Nanobody variants against VacJ

The target is VacJ from Bacteroidota.

Target sequence: MEPIPYYYESINRNAILVKPRKPFFKWLNEVFKDEAPVTSMEENNLYLVREMASNEDVEKWVSKNFESIFTNELNDWCTNEDEWPAQRTYKLFKEWFNIEIHSMILDLEEEPVLKE

Starting nanobody, numbered sequentially along the chain: QWQLVESGGGLVQAGGSLRLSCTASGFTFSLTEVGWYRQTAGNEREWVAFIDFLGEPYYADSVKGRFTISRDNAKNTVYLQMNSLKPEDTAVYYCAALKLNQREPNPLQFYWGQGTPVTVSS

The predicted pose of the binder on its target:
């Protein structure tokens, strides 16, 4: 019996989608306190990490490496580090962000992904 | 090009009501936080009411309970129902759409309508 080919190839990455929660928006609105409040965000950062054996392994990786993600999320909206929360713990990270882990990333293009 | 066109302003006596409308084009209205600012002579614009793309409304304290914002995504239109108007509500009202620009010096970018004047007489 011949194997059935896949239509599209996956890549050797897992993805972490980082979705801001209410405490993040509260902070953002304090930074821009005289403007209409930002209450939702339709575009969120997707972080690629090496492919791991399970989503649990990706979650463990996040628990150990979250600070670079946290600081990137803050820096995307405010480059003045004096405005950032001073104690960026994993507990605070989980309060400020919901993460989604995706293991099947299908690349529809033939050319390699390039970093710019 | 993002465009916002207001209507519905005018002269009204204190205690009265007005309904402002704003029709949008040039962007995906249903995915955009939209609403209203107002400006009196000699002052900075101040936000009044905004409604997010999930339909959740937000109001400045000065208008809570008197103003109601709503949106009709099928018509690309946002409305501001202004009830129990006071002389201090006198201003030029601007429709506004908020674009979030990650990694920019000014990440909150507002697009503005032309403004519609509202005068509340005592």
């Amino acid at each position: 019996m011949e194997p059935i080919p896949y239509y599209y190839e996956s890549i050797n990455r897992n993805a972490i989608l980082v979705k801001p929660r209410k405490p993040f928006f509260k902070w953002l609105n304090e930074v821009f306190k005289d403007e209409a409040p930002v209450t939702s965000m339709e575009e969120n950062n997707l972080y690629l990490v090496r492919e791991m054996a399970s989503n649990e392994d990706v979650e463990k990786w996040v628990s150990k490496n979250f600070e670079s993600i946290f600081t990137n999320e803050l820096n995307d909206w405010c480059t003045n580090e004096d405005e950032w929360p001073a104690q960026r713990t994993y507990k605070l990270f989980k309060e400020w962000f919901n993460i989604e882990i995706h293991s099947m990333i299908l690349d529809l293009e033939e050319e390699p992904v390039l970093k710019e | 090009q993002w465009q916002l066109v207001e209507s519905g302003g005018g002269l009204v006596q204190a205690g009265g009501s007005l309904r402002l409308s704003c029709t949008a084009s040039g962007f995906t209205f249903s995915l955009t936080e939209v609403g209203w600012y107002r400006q009196t002579a000699g002052n900075e614009r101040e936000w009044v009411a905004f409604i997010d793309f999930l339909g959740e409304p937000y109001y400045a304290d000065s208008v809570k309970g008197r103003f109601t914002i709503s949106r009709d995504n099928a018509k690309n239109t946002v409305y501001l129902q202004m009830n129990s108007l006071k002389p201090e509500d006198t201003a030029v009202y601007y429709c506004a759409a908020l674009k979030l620009n990650q990694r920019e010096p000014n990440p909150l970018q507002f697009y503005w309508g032309q403004g519609t004047p509202v005068t509340v007489s005592s």

All structures and binding outcomes here are computed predictions, not measurements.

The first variant, Q102L in the binder's CDR3 loop, comes out far behind the starting sequence in the prediction. Gln102 hydrogen bonds to the target's Asn45 and Asp76 and rests against Asp76 and Trp77. Leucine's side chain cannot form such bonds, but the variant has no reliably modelled position on VacJ, so the cause is uncertain. The start remains the parent sequence, the one on which each new change is made.

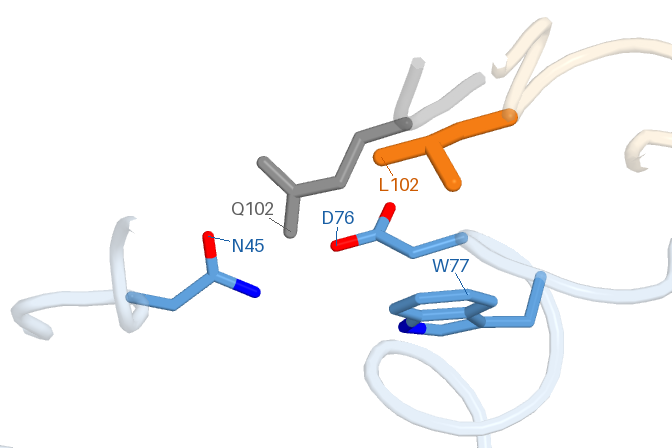
Q102L, with the old side chain in gray, the new one in orange, and target residues Asn45, Asp76 and Trp77 in blue. Throughout, dashed lines are the polar contacts of just the one model drawn; the description keeps to bonds found in a majority of the models.

E33Y, in CDR1, is predicted to weaken binding greatly. The binder's Glu33 only grazes Pro37, Val38 and Thr39 in a loop of the target. An aromatic ring may be a poor fit beside this loop, though the modelled complex is too uncertain to show it. Glutamate stays.

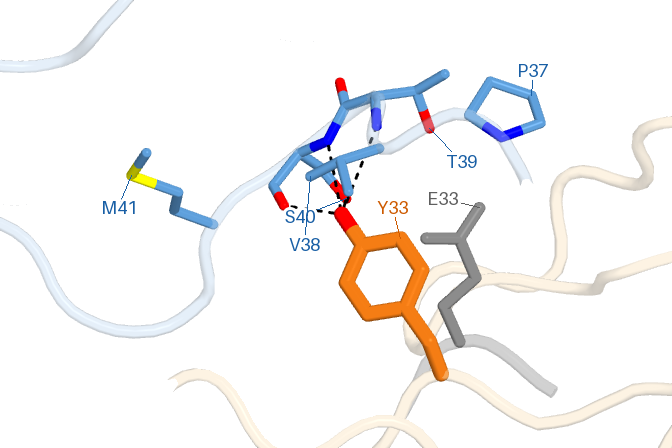
E33Y beside the target loop from Pro37 to Met41.

Back in CDR3, Q102T is computed to be highly unfavorable. Threonine is polar like glutamine, but it is shorter and branches next to the backbone, and it yields no dependable binding geometry. Polarity alone seems insufficient for the site by the target's Asp76 and Trp77.

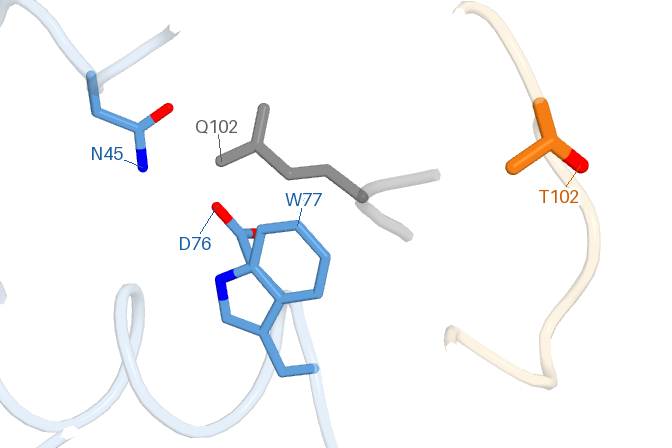
Q102T laid onto the parent sequence's pose, with target residues Asn45, Asp76 and Trp77.

Q102P comes out ahead in the prediction and becomes the parent sequence. Pro102 still lies against the target's Asp76 and Trp77 while giving up glutamine's hydrogen bonds, so those bonds are dispensable. Proline's ring restricts the backbone and offers a compact nonpolar surface. It may hold CDR3 in a suitable shape in a way that leucine and threonine cannot.

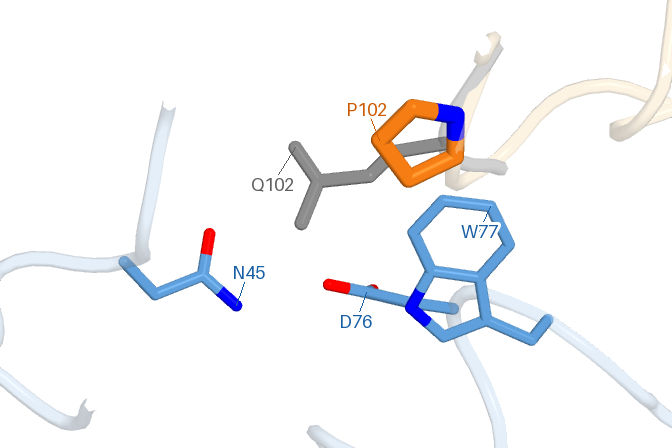
Q102P near Asn45, Asp76 and Trp77 of the target.

Further along CDR3, P107T is expected to hurt binding. The binder's Pro107 sits against two aromatic target residues, Phe32 and Trp77, whereas threonine only brushes Phe32. The binder's Leu100 and Phe110 also lose their respective contacts with the target's Val38 and Glu35. New contacts from binder Glu33 to target Val38 and Thr39 apparently do not compensate, and proline is kept.

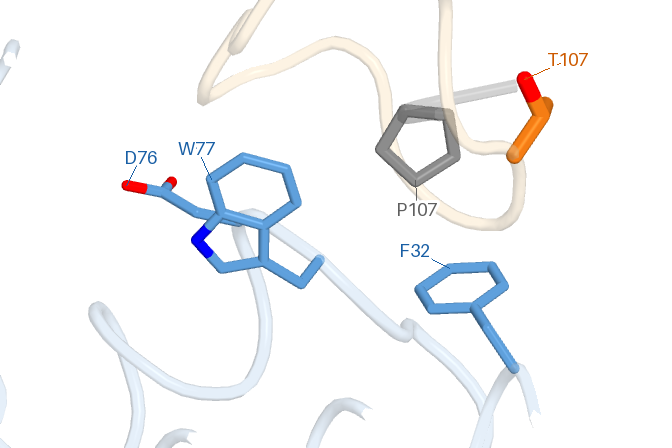
P107T with target residues Phe32, Asp76 and Trp77.

Predicted binding is much weaker with L108V, also in CDR3. Both leucine and valine touch the target's Phe32 and Val38, so the contacts do not explain so large a drop. One possibility is that the shorter valine fills the space between these hydrophobic residues less snugly.

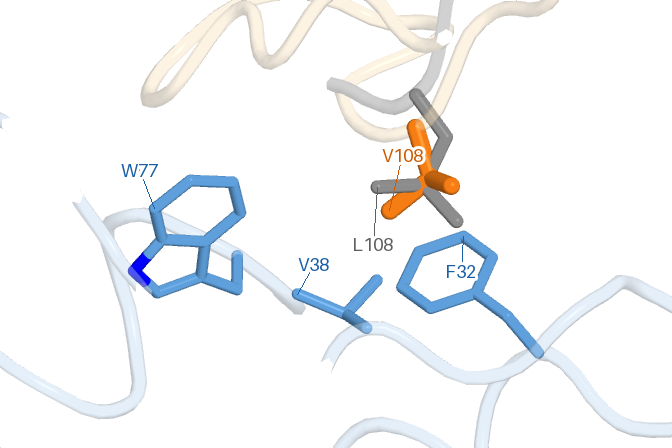
L108V among the target's Phe32, Val38 and Trp77.

F50W, in CDR2, falls behind the parent sequence in the prediction. Phe50 rests on the target's Ala36. Tryptophan keeps that contact, reaches the neighboring Pro37 and hydrogen bonds to its backbone, while binder Glu33 gains hydrogen bonds to target Thr39 and Ser40. These gains leave the outcome unexplained, and they show that a busier interface need not rank higher.

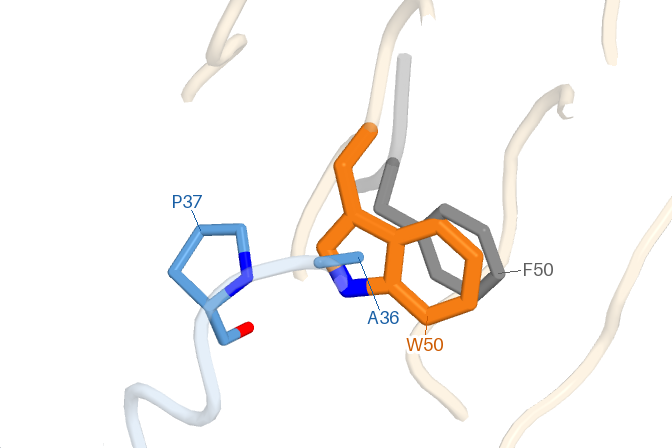
F50W next to target residues Ala36 and Pro37.

The CDR3 change L100F is predicted to weaken binding sharply. Leu100 lies between the target's Val38 and Trp77, a nonpolar setting that suits an aliphatic side chain. With phenylalanine, the nanobody cannot be placed with any certainty. The rigid, flat ring is also hydrophobic, but it may be too large for the space.

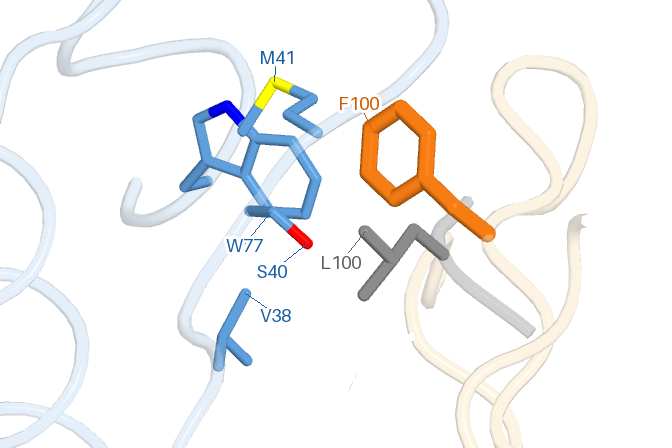
L100F laid onto the parent sequence's pose, with target residues Val38, Ser40, Met41 and Trp77.

E33I, in CDR1, is expected to hurt a great deal. Glutamate's light contact with the target's Pro37, Val38 and Thr39 gives way to a complex too doubtful to interpret. Isoleucine and tyrosine differ in shape, yet both remove a negative charge and add nonpolar bulk, which suggests that this position prefers an acidic or strongly polar residue.

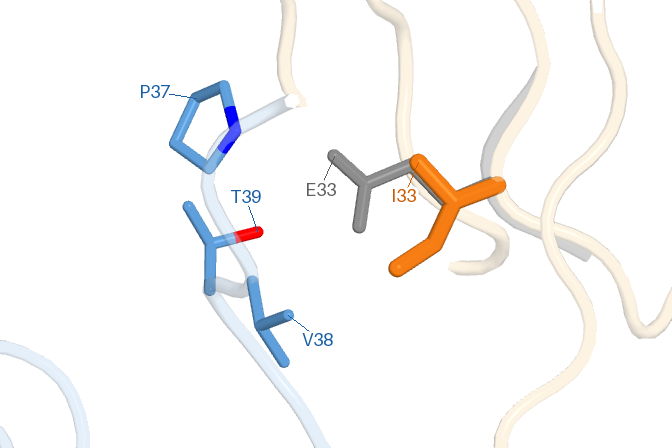
E33I alongside Pro37, Val38 and Thr39 of the target.

Y58N, in CDR2, is computed to be favorable and joins Q102P in the parent sequence. Tyr58 leans on the target's Pro37 and Thr39, while the smaller Asn58 touches only Pro37. No new contact accounts for the improvement. Perhaps the target loop settles more easily without a large ring beside it.

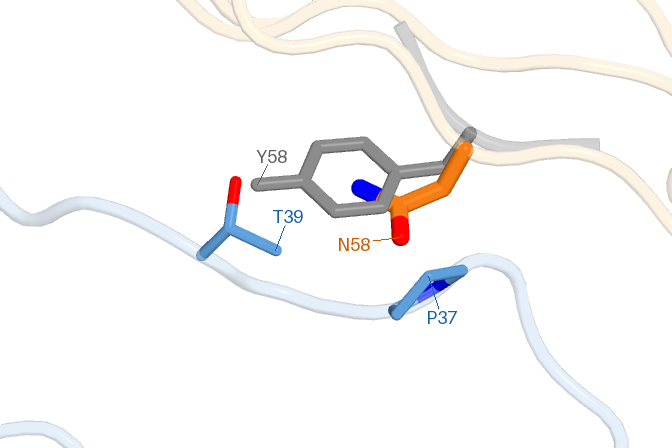
Y58N with the target's Pro37 and Thr39.

L31W, in CDR1, leaves predicted binding about the same. Leucine and tryptophan each contact the target's Glu42, and the larger ring finds no further partner. Extra hydrophobic surface probably has little to offer beside this charged residue. The parent sequence keeps leucine.

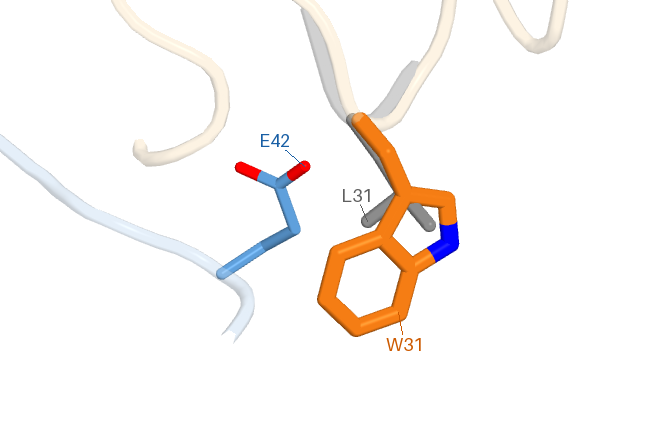
L31W beside target residue Glu42.

With R103L in CDR3, predicted binding is weaker. Arg103 lies against the target's Asp76, forms a salt bridge with it and shares a backbone-to-backbone hydrogen bond. Leucine preserves the close contact and the backbone bond but has no positive charge. The lost salt bridge is the likely cost, and arginine stays.

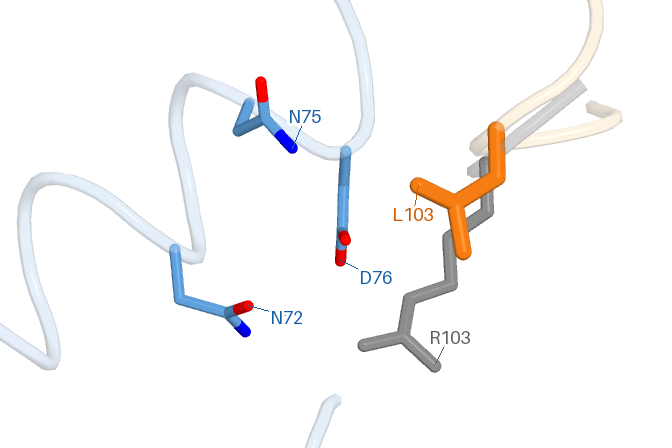
R103L near target residues Asn72, Asn75 and Asp76.

F53R, in CDR2, comes out roughly level in the prediction. Phe53 spreads across the target's Ser40, Met41 and Glu42. Arginine keeps the Glu42 contact and hydrogen bonds to the Met41 backbone, while binder Asp52 stops resting against target Ser40. This looks like an even trade of surface contact for a polar bond, and the change is not carried forward.

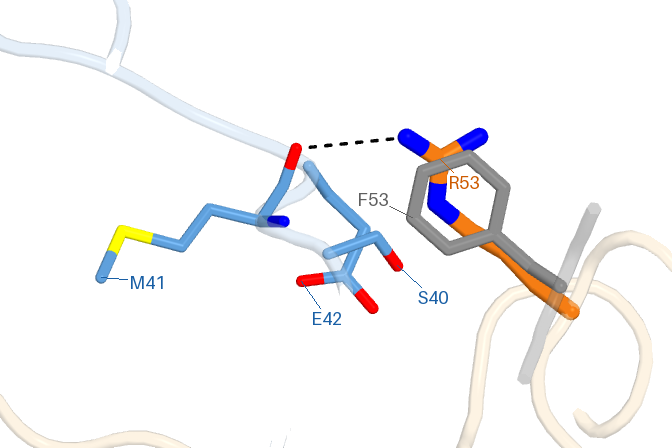
F53R with Ser40, Met41 and Glu42 of the target.

The prediction puts L100W, in CDR3, far behind. In the current parent sequence, Leu100 nestles among the target's Val38, Met41 and Trp77. Tryptophan, like phenylalanine, leaves no trustworthy arrangement of the two proteins. Together they suggest that this hydrophobic patch has room for leucine but not for an aromatic ring.

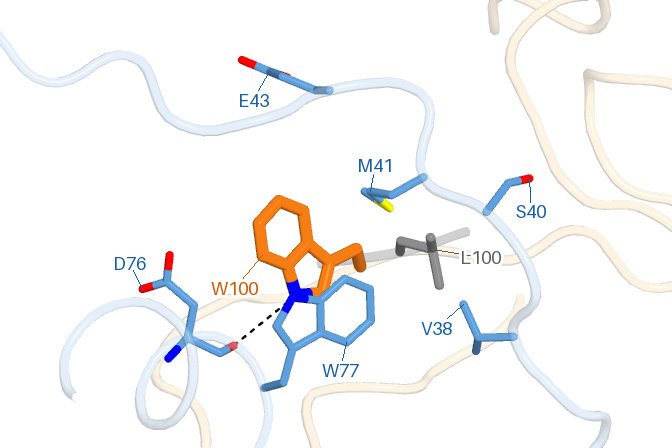
L100W amid target residues including Val38, Met41 and Trp77.

P107V, also in CDR3, is computed to be unfavorable. Like threonine, valine loses proline's contact with the target's Trp77 and only skims Phe32. Binder Leu100 parts from target Val38, and binder Arg103 loses its backbone bond and close packing with target Asp76, although binder Glu33 gains contacts with the target loop. Since polar and nonpolar replacements both disturb other CDR3 contacts, proline probably shapes the loop as well as fitting the aromatic rings.

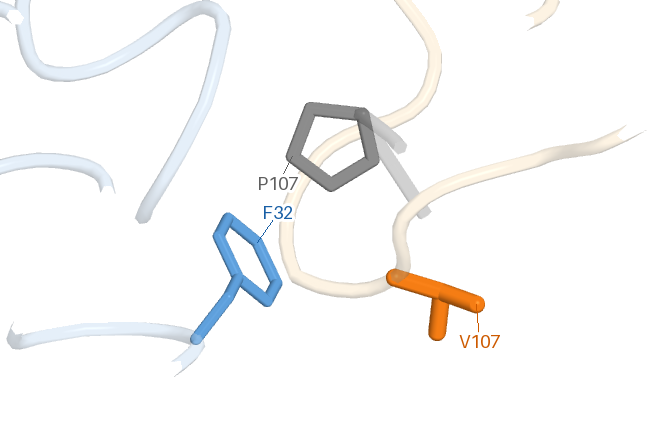
P107V by the target's Phe32, with the old binder laid onto the new pose.

E33D, in CDR1, is predicted to strengthen binding and is kept. Glu33 lightly touches the target from Pro37 through Ser40, whereas Asp33 grazes only Ser40. Binder Asp52 also loses its snug fit against that serine, so added contacts do not explain the gain. Aspartate retains the charge that tyrosine and isoleucine remove, and its shorter side chain may crowd the target loop less.

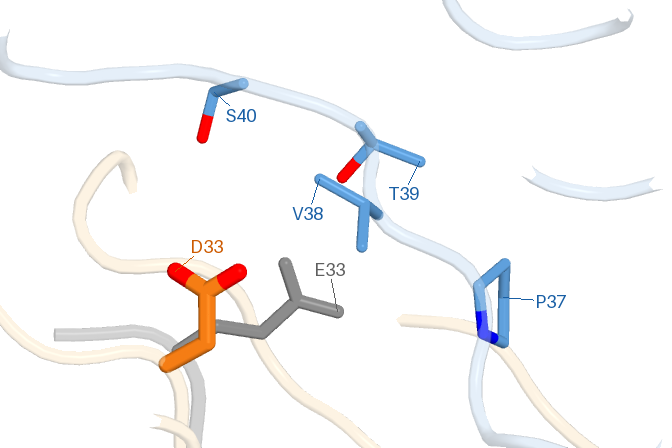
E33D beside target residues Pro37, Val38, Thr39 and Ser40.

The best design overall carries E33D, Y58N and Q102P. It comes out far ahead of the start in the prediction, and its interface is modelled with confidence.

Final sequence: QWQLVESGGGLVQAGGSLRLSCTASGFTFSLTDVGWYRQTAGNEREWVAFIDFLGEPNYADSVKGRFTISRDNAKNTVYLQMNSLKPEDTAVYYCAALKLNPREPNPLQFYWGQGTPVTVSS

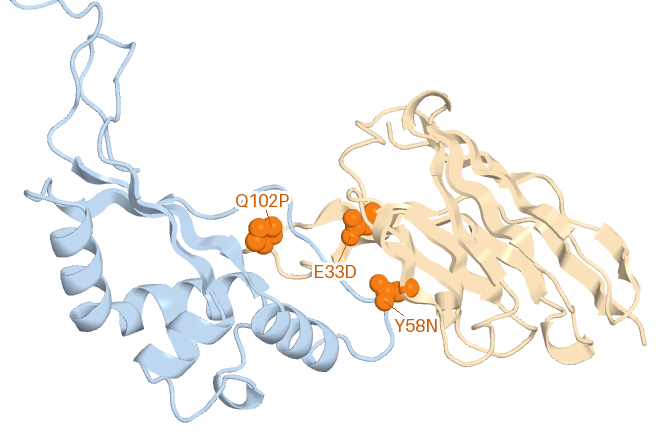
The whole final complex, with VacJ in pale blue, the nanobody in pale orange, and the side chains changed by E33D, Y58N and Q102P as orange spheres.

The predictions favor a binder that holds both the VacJ loop from Phe32 to Glu42 and the helical residues Asp76 and Trp77. CDR3 covers the target's hydrophobic Phe32, Val38, Met41 and Trp77, with leucines preferred at binder positions 100 and 108 and prolines at 102 and 107. Beside them, the binder's Arg103 supplies a positive charge for the target's Asp76.

Along the target loop, the predictions favor a short acidic residue at binder position 33, asparagine over tyrosine at 58, and phenylalanine over tryptophan at 50. Positions 31 and 53 each tolerate the one alternative tried. The binder's Tyr37 and Asp52 add hydrogen bonds, and its Trp47, Leu54 and Phe110 add surface contact, though none of these is varied here.

The changes to avoid, by these predictions, are aromatic rings at binder position 100, leucine or threonine at 102, threonine or valine at 107, shortening 108 to valine, and swapping the charge at 33 or 103 for hydrophobic bulk. Every change carried forward makes a side chain smaller, which suggests that fit and loop shape matter more on this surface than added size.